Student: The target is a peptidylprolyl isomerase from land plants: MGVEKQVIRPGNGPQPRPGQKVTVHCTGYGKNGDLSQKFWSTKDPGQQPFEFTIGKGSVIKGWDEGVLGMQLGEVARLRCSPDYAYGPSGFPAWGIQPNSVLDFEIEVLSAK

The starting nanobody, numbered sequentially along its chain, is: QVQLQESGGGLVQPGGSLRLSCAASGFKGIILLMGWFRQAPGKEREFVAASNLLFLTTNYADSVKGRFTISTDNAKNTVYLQMNSLNSGDTAVYYCAASTRLSSEVYNESVYDYWGQGTQVTVSS

Modelled complex:
């Protein structure tokens, strides 16, 4: 419930602490109710790694809680329940239906 | 092609309210940021409000906090600005802006690659 993490590649650095600035790559899945279907990635043309302040509500709950559990250098797939993502509203313009589970594949690039 | 179309501007008495709309069309990627900027005569364009659509977060200029509310229709690529308790300092052309790039620098005009033509808001005494 909330967010489940499945490690793809383990890290070997510390976990971020709340309030640090974390830089990640991320790919979002769950378009049309299909967890194999991408809706967006920081690796898409014109995108770049994204920096945010962790544990402070700067991002959706699934990211705040999921990335806190990830080591520097780790790649993981975070499965976010709807209330940790876009909830009952979804995001229909992106093909994300109401009450969608989403996966985010995240790589932690740095924490400072 | 890619277009942002503002509407809802007009003349309003001090203390009144207006609701601006901005409809986005022609985008091939997803829109990650939508925001509002304004420019009064003889002044530089300034940030008003922005919505980060990926994270469902909003940011406001200090001068409008508590009076203005940005919101979005996630089904239609449309952003709204509800402006309450308007005063003469809010008189300006209001521009809608959008980005297909994710950034934390939502106050910075250079983050937004797409701009509307603007809609005039006038708060008369």
């Amino acid at each position: 419930m909330g967010v489940e993490k499945q490690v793809i590649r383990p890290g070997n650095g510390p976990q971020p602490r709340p309030g640090q600035k974390v830089t990640v790559h991320c790919t979002g899945y769950g378009k049309n109710g299909d967890l194999s279907q991408k809706f967006w990635s920081t690796k898409d043309p014109g995108q770049q790694p994204f920096e945010f302040t962790i544990g402070k509500g700067s991002v959706i709950k699934g990211w705040d809680e999921g990335v806190l559990g990830m080591q520097l250098g780790e790649v993981a797939r975070l499965r976010c329940s709807p209330d940790y993502a876009y909830g009952p509203s979804g995001f229909p313009a992106w093909g994300i239906q109401p009450n969608s589970v989403l996966d985010f594949e995240i790589e932690v690039l740095s924490a400072k | 092609q890619v277009q942002l179309q503002e509407s809802g501007g007009g003349l309003v008495q001090p203390g009144g309210s207006l609701r601006l709309s901005c409809a986005a069309s022609g985008f091939k990627g997803i829109i990650l940021l939508m925001g509002w900027f304004r420019q009064a005569p003889g002044k530089e364009r300034e940030f008003v409000a922005a919505s980060n659509l990926l994270f469902l977060t909003t940011n406001y200029a200090d001068s409008v906090k508590g009076r203005f509310t940005i919101s979005t229709d996630n089904a239609k690529n449309t952003v709204y600005l509800q402006m309450n308790s308007l005063n003469s300092g809010d008189t300006a052309v209001y521009y809608c802006a959008a980005s297909t790039r994710l950034s934390s620098e939502v106050y910075n005009e250079s983050v937004y690659d797409y701009w509307g033509q603007g809609t005039q808001v006038t708060v008369s005494s």

Tutor: Every structure and binding outcome here is a computed prediction, not a measurement.

Student: What does K28P do in the binder's CDR1?

Tutor: It leaves predicted binding about level. Neither lysine nor proline makes a lasting contact with the target, which probably explains the indifference. The starting sequence remains the working design.

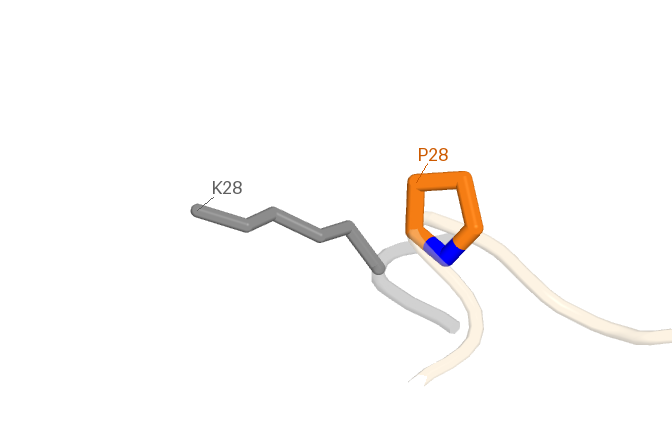
K28P, with no target residue near enough to draw; close-ups show old side chains in gray, new ones in orange and target residues in blue. Throughout, dashed lines are the polar contacts of just the one model drawn; the text follows the consensus of the predictions, so the two can differ.

Student: How about R101E with L102R, in CDR3?

Tutor: That mutant is a far poorer predicted binder, with no reliable placement on the target. R101 only grazes target G46 and Q47, but L102 rests against target W40 and F50. A charge beside those rings may be costly, though the charge reversal at 101 could also matter.

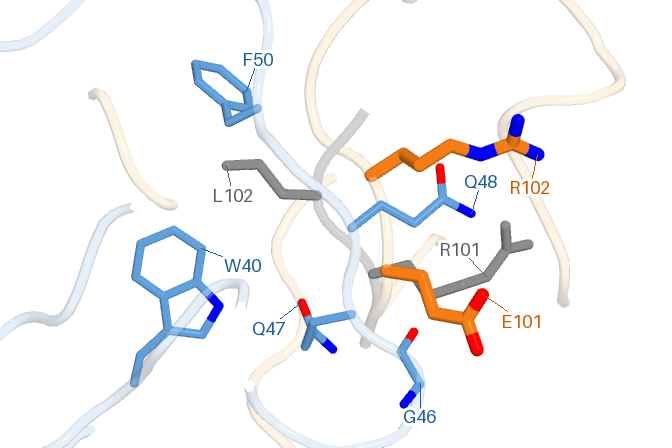
R101E and L102R, with target W40, G46, Q47, Q48 and F50.

Student: And L53M, F55V and L56D together, in CDR2?

Tutor: They give a better predicted binder, which becomes the working design. M53 keeps leucine's contacts with target F91 and W94. V55 still meets target F50, V59 and W63, and adds a backbone-to-backbone hydrogen bond with I60. D56 gives up leucine's contact with target Y86 and just brushes I60.

Elsewhere, binder I31 gains a backbone hydrogen bond to target W94, L54 reaches target W63, and S104 meets target F50. The smaller valine may let the loop settle closer, but no mutation can be credited alone.

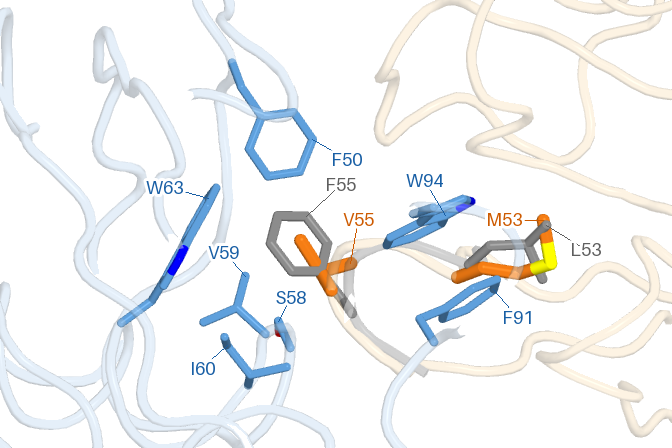
F55V and L53M, with target F50, V59, I60, W63, F91 and W94.

Student: What happens with L54M in CDR2 and S104G in CDR3?

Tutor: The result is a much poorer predicted binder. L54 nestles among target W40, W63 and W94, with a backbone hydrogen bond to Y86. Methionine keeps most of that but trades W63 for F39, while G104 hardly reaches target F50. Both changes add flexibility, and either could be responsible.

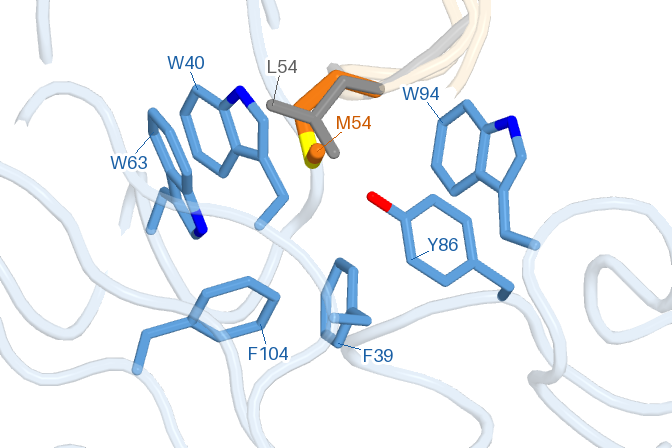
L54M, with target F39, W40, W63, Y86 and W94.

Student: What about T100Q and S103T in CDR3?

Tutor: This is a better predicted binder, and both mutations join the working design. The contacts don't explain why. Position 100 keeps its backbone hydrogen bond to target Q47, position 103 still only skims target F50, and binder S104 actually loses its packing against that ring.

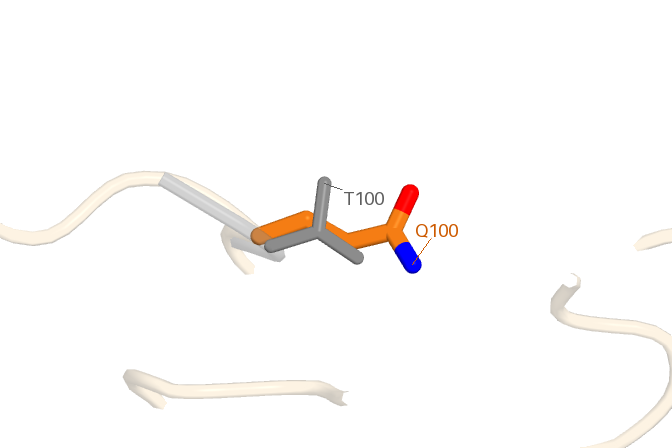
T100Q, with no target residue near enough to draw.

Student: Suppose the only mutation is V55A.

Tutor: Then it is a far poorer predicted binder. Alanine still touches target F50, but loses V59, W63 and the backbone bond with I60. A methyl group seems too small to fill this hydrophobic site and hold the backbone against the target.

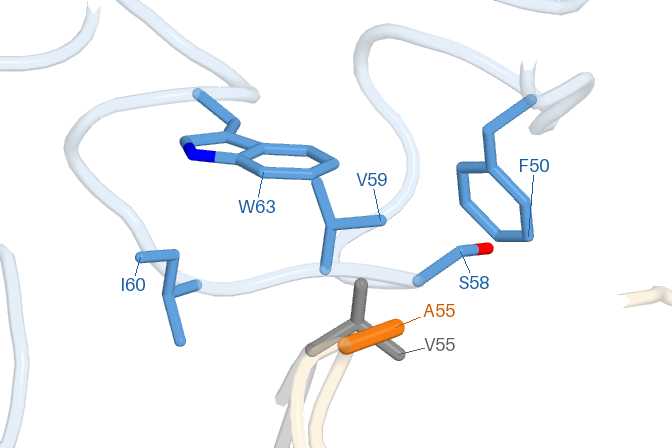
V55A, with target F50, S58, V59, I60 and W63.

Student: How do V55Q, Q100Y and S104Y fare together?

Tutor: They make a much poorer predicted binder, whose position on the target is uncertain. Glutamine brings a polar amide to the site valine fills between target F50, V59 and W63, a plausible mismatch. The bulky tyrosines, replacing residues near target Q47 and F50, could contribute too.

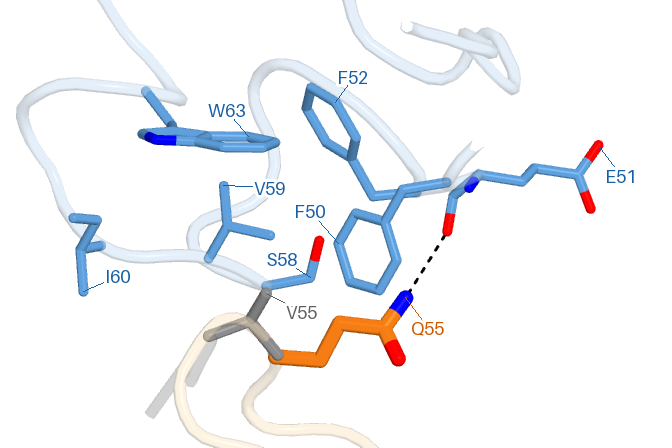
V55Q, with target F50, S58, V59, I60 and W63.

Student: And I31L, L54Y and Q100K?

Tutor: A far poorer predicted binder results, without a trustworthy complex to inspect. In the working design, I31 and Q100 bond through their backbones to target W94 and Q47, whereas L54 puts its side chain among aromatic rings. Tyrosine may crowd that pocket, but its effect isn't isolated.

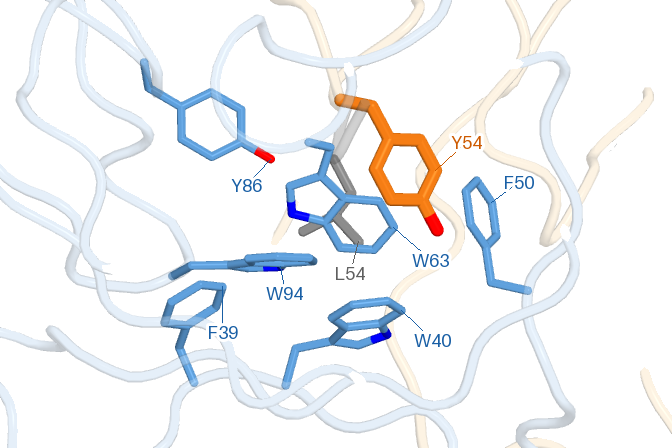
L54Y, with target F39, W40, F50, W63, Y86 and W94.

Student: What does L54V do by itself?

Tutor: It makes the nanobody a much poorer predicted binder. Valine retains target W40, W63 and W94 and the bond to Y86, yet binder I31 loses its hydrogen bond to W94, and binder L32 loses contact with the same residue. Leucine's shape apparently helps keep CDR1 seated too.

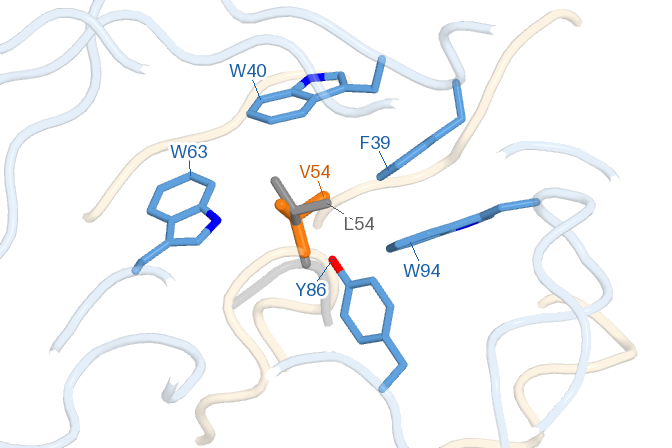
L54V, with target F39, W40, W63, Y86 and W94.

Student: And L54I?

Tutor: That is also a far poorer predicted binder. Isoleucine keeps target W40, W94 and Y86 but misses W63, and binder L32 again parts from W94. It matches leucine in size but, like valine, branches next to the backbone, suggesting that greasiness and volume aren't enough here.

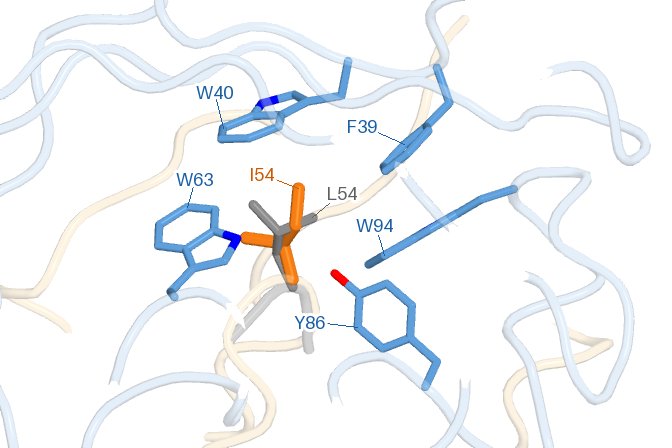
L54I, with target F39, W40, W63, Y86 and W94.

Student: What comes of L102G in CDR3?

Tutor: A better predicted binder, so it is the new working design. Leucine's contacts with target W40, F50 and W63 disappear, while the backbone bond to Q47 survives. Binder L54 now meets target F50 in place of W94, and binder S104 gains a hydrogen bond to the backbone of target E51. Removing the side chain may give both loops room to settle, so a residue with hydrophobic contacts can still be worth replacing.

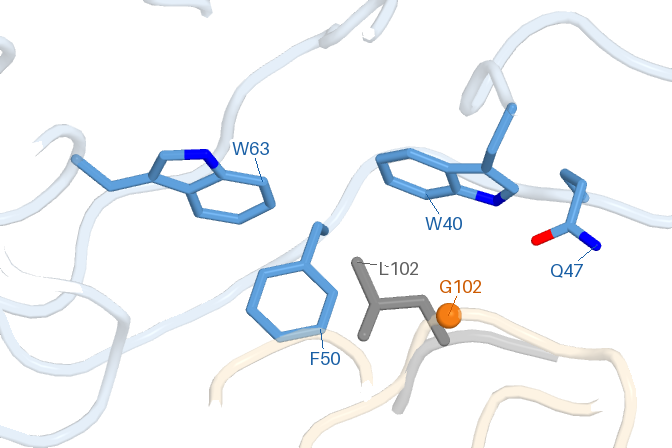
L102G, with target W40, Q47, F50 and W63.

Student: How does S104R turn out?

Tutor: It is a much poorer predicted binder. Arginine lies against target F50 and F52 and bonds to the backbone of S58, but serine's bond to target E51 is gone. The new contacts apparently don't repay that loss or the cost of confining a long, charged side chain.

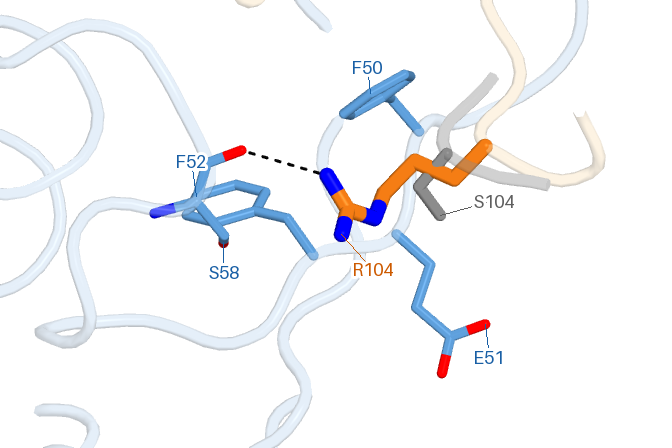
S104R, with target F50, E51, F52 and S58.

Student: What about I31L, V55P and T103F?

Tutor: This mutant is a far poorer predicted binder and finds no convincing pose. Proline restricts the backbone and lacks an amide hydrogen, which could disrupt V55's pairing with target I60. The mutations at 31, beside target W94, and 103, near target F50, may share the blame.

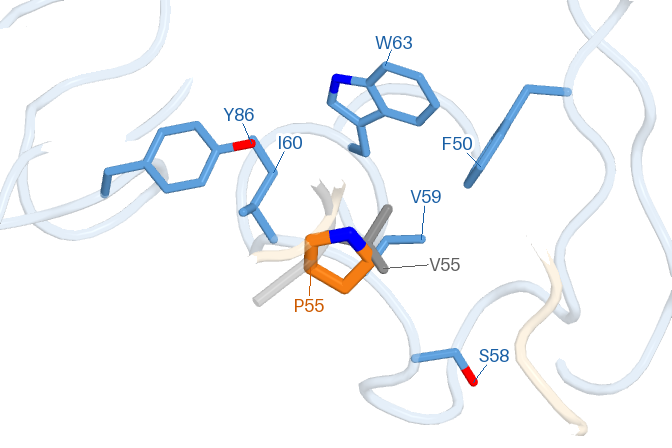
V55P, with target F50, S58, V59, I60, W63 and Y86.

Student: And I31V, L54F and R101V?

Tutor: Together they yield a much poorer predicted binder. V31 keeps the bond to target W94, V101 picks up target Q48, and F54 adds W94 to leucine's contacts. However, binder V55 loses target W63. The larger ring might be displacing its neighbour, though the mutations can't be separated.

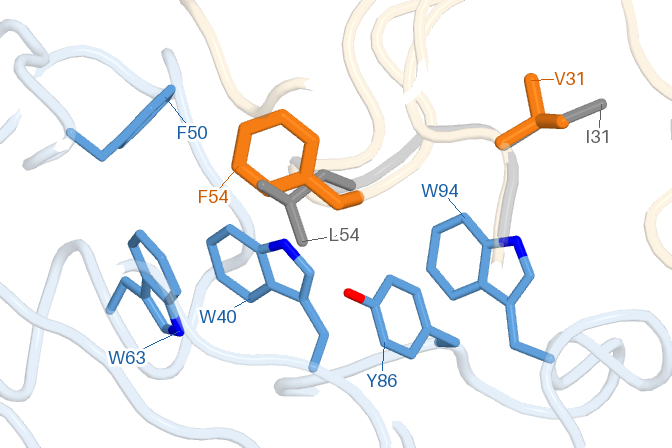
L54F and I31V, with target W40, F50, W63, Y86 and W94.

Student: What is the effect of I30R, L54A and D56K?

Tutor: We get a far poorer predicted binder, with no dependable binding arrangement. I30 in CDR1 normally leans on target F39, W40 and W94, where a charge may fit badly. Alanine would probably underfill leucine's pocket, and D56K reverses a charge near target I60. Any of these could contribute.

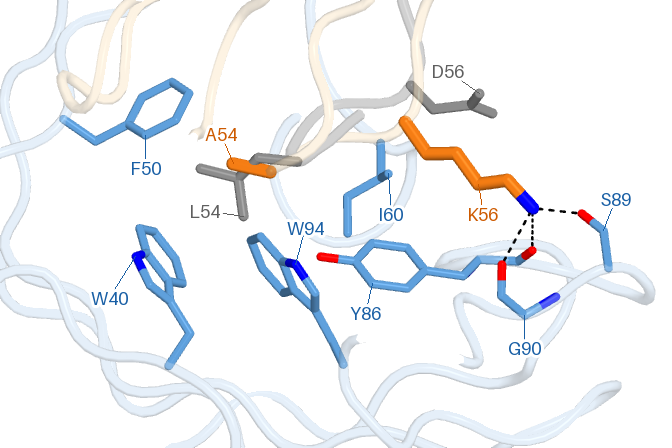
L54A and D56K, with target W40, F50, I60, Y86 and W94.

Student: How about L54N with G102V?

Tutor: The pair makes a much poorer predicted binder that cannot be placed with confidence. Asparagine resembles leucine in outline, but is polar and likely ill suited to target W40, F50 and W63. Valine also restores bulk at 102, near target Q47, where glycine is favored over leucine.

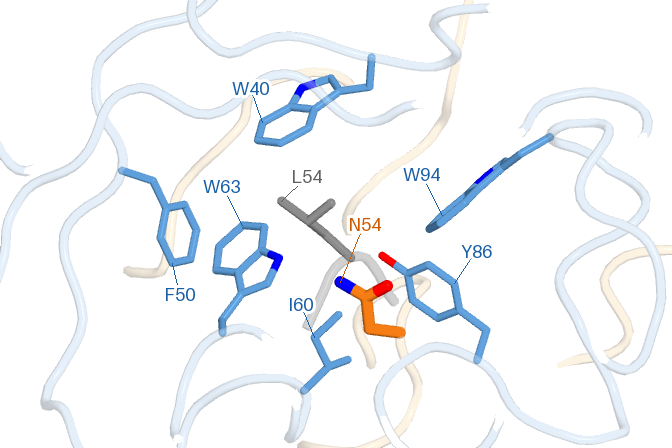
L54N laid onto the working design's pose, with target W40, F50, I60, W63, Y86 and W94.

Student: Which design comes out best overall?

Tutor: The one carrying L53M, F55V, L56D, T100Q, L102G and S103T. It is a far better predicted binder than the start, with a confidently modelled interface.

Its sequence is: QVQLQESGGGLVQPGGSLRLSCAASGFKGIILLMGWFRQAPGKEREFVAASNMLVDTTNYADSVKGRFTISTDNAKNTVYLQMNSLNSGDTAVYYCAASQRGTSEVYNESVYDYWGQGTQVTVSS

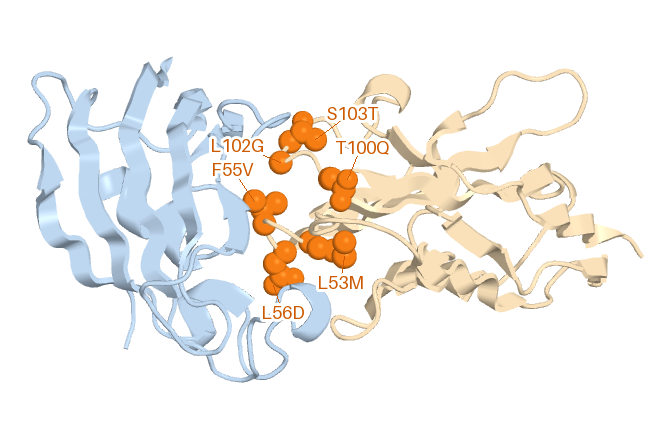
The final complex, with the target pale blue, the binder pale orange and side chains that differ from the start as orange spheres.

Student: So what does this target want from a binder?

Tutor: The predictions favor closely fitted hydrophobic side chains against its aromatic surface. In CDR2, that means leucine at 54 against target W40, F50 and W63, and valine at 55 against F50, V59 and W63, with their backbones bonded to Y86 and I60 respectively. Binder I30, L32 and M53 cover target W94 and nearby rings, while I31 bonds to W94. Framework N74 and A75, never varied, hold the target's G90 to A93 stretch.

In CDR3, the predictions favor glycine at 102, backbone bonds from 100 and 102 to target Q47, and a small serine at 104 bonding to target E51. They argue against valine or isoleucine at 54, alanine at 55 and arginine at 104. Other replacements at 54 and 55, and charges at 30 or 102, also look unfavorable, though these appear only alongside other mutations.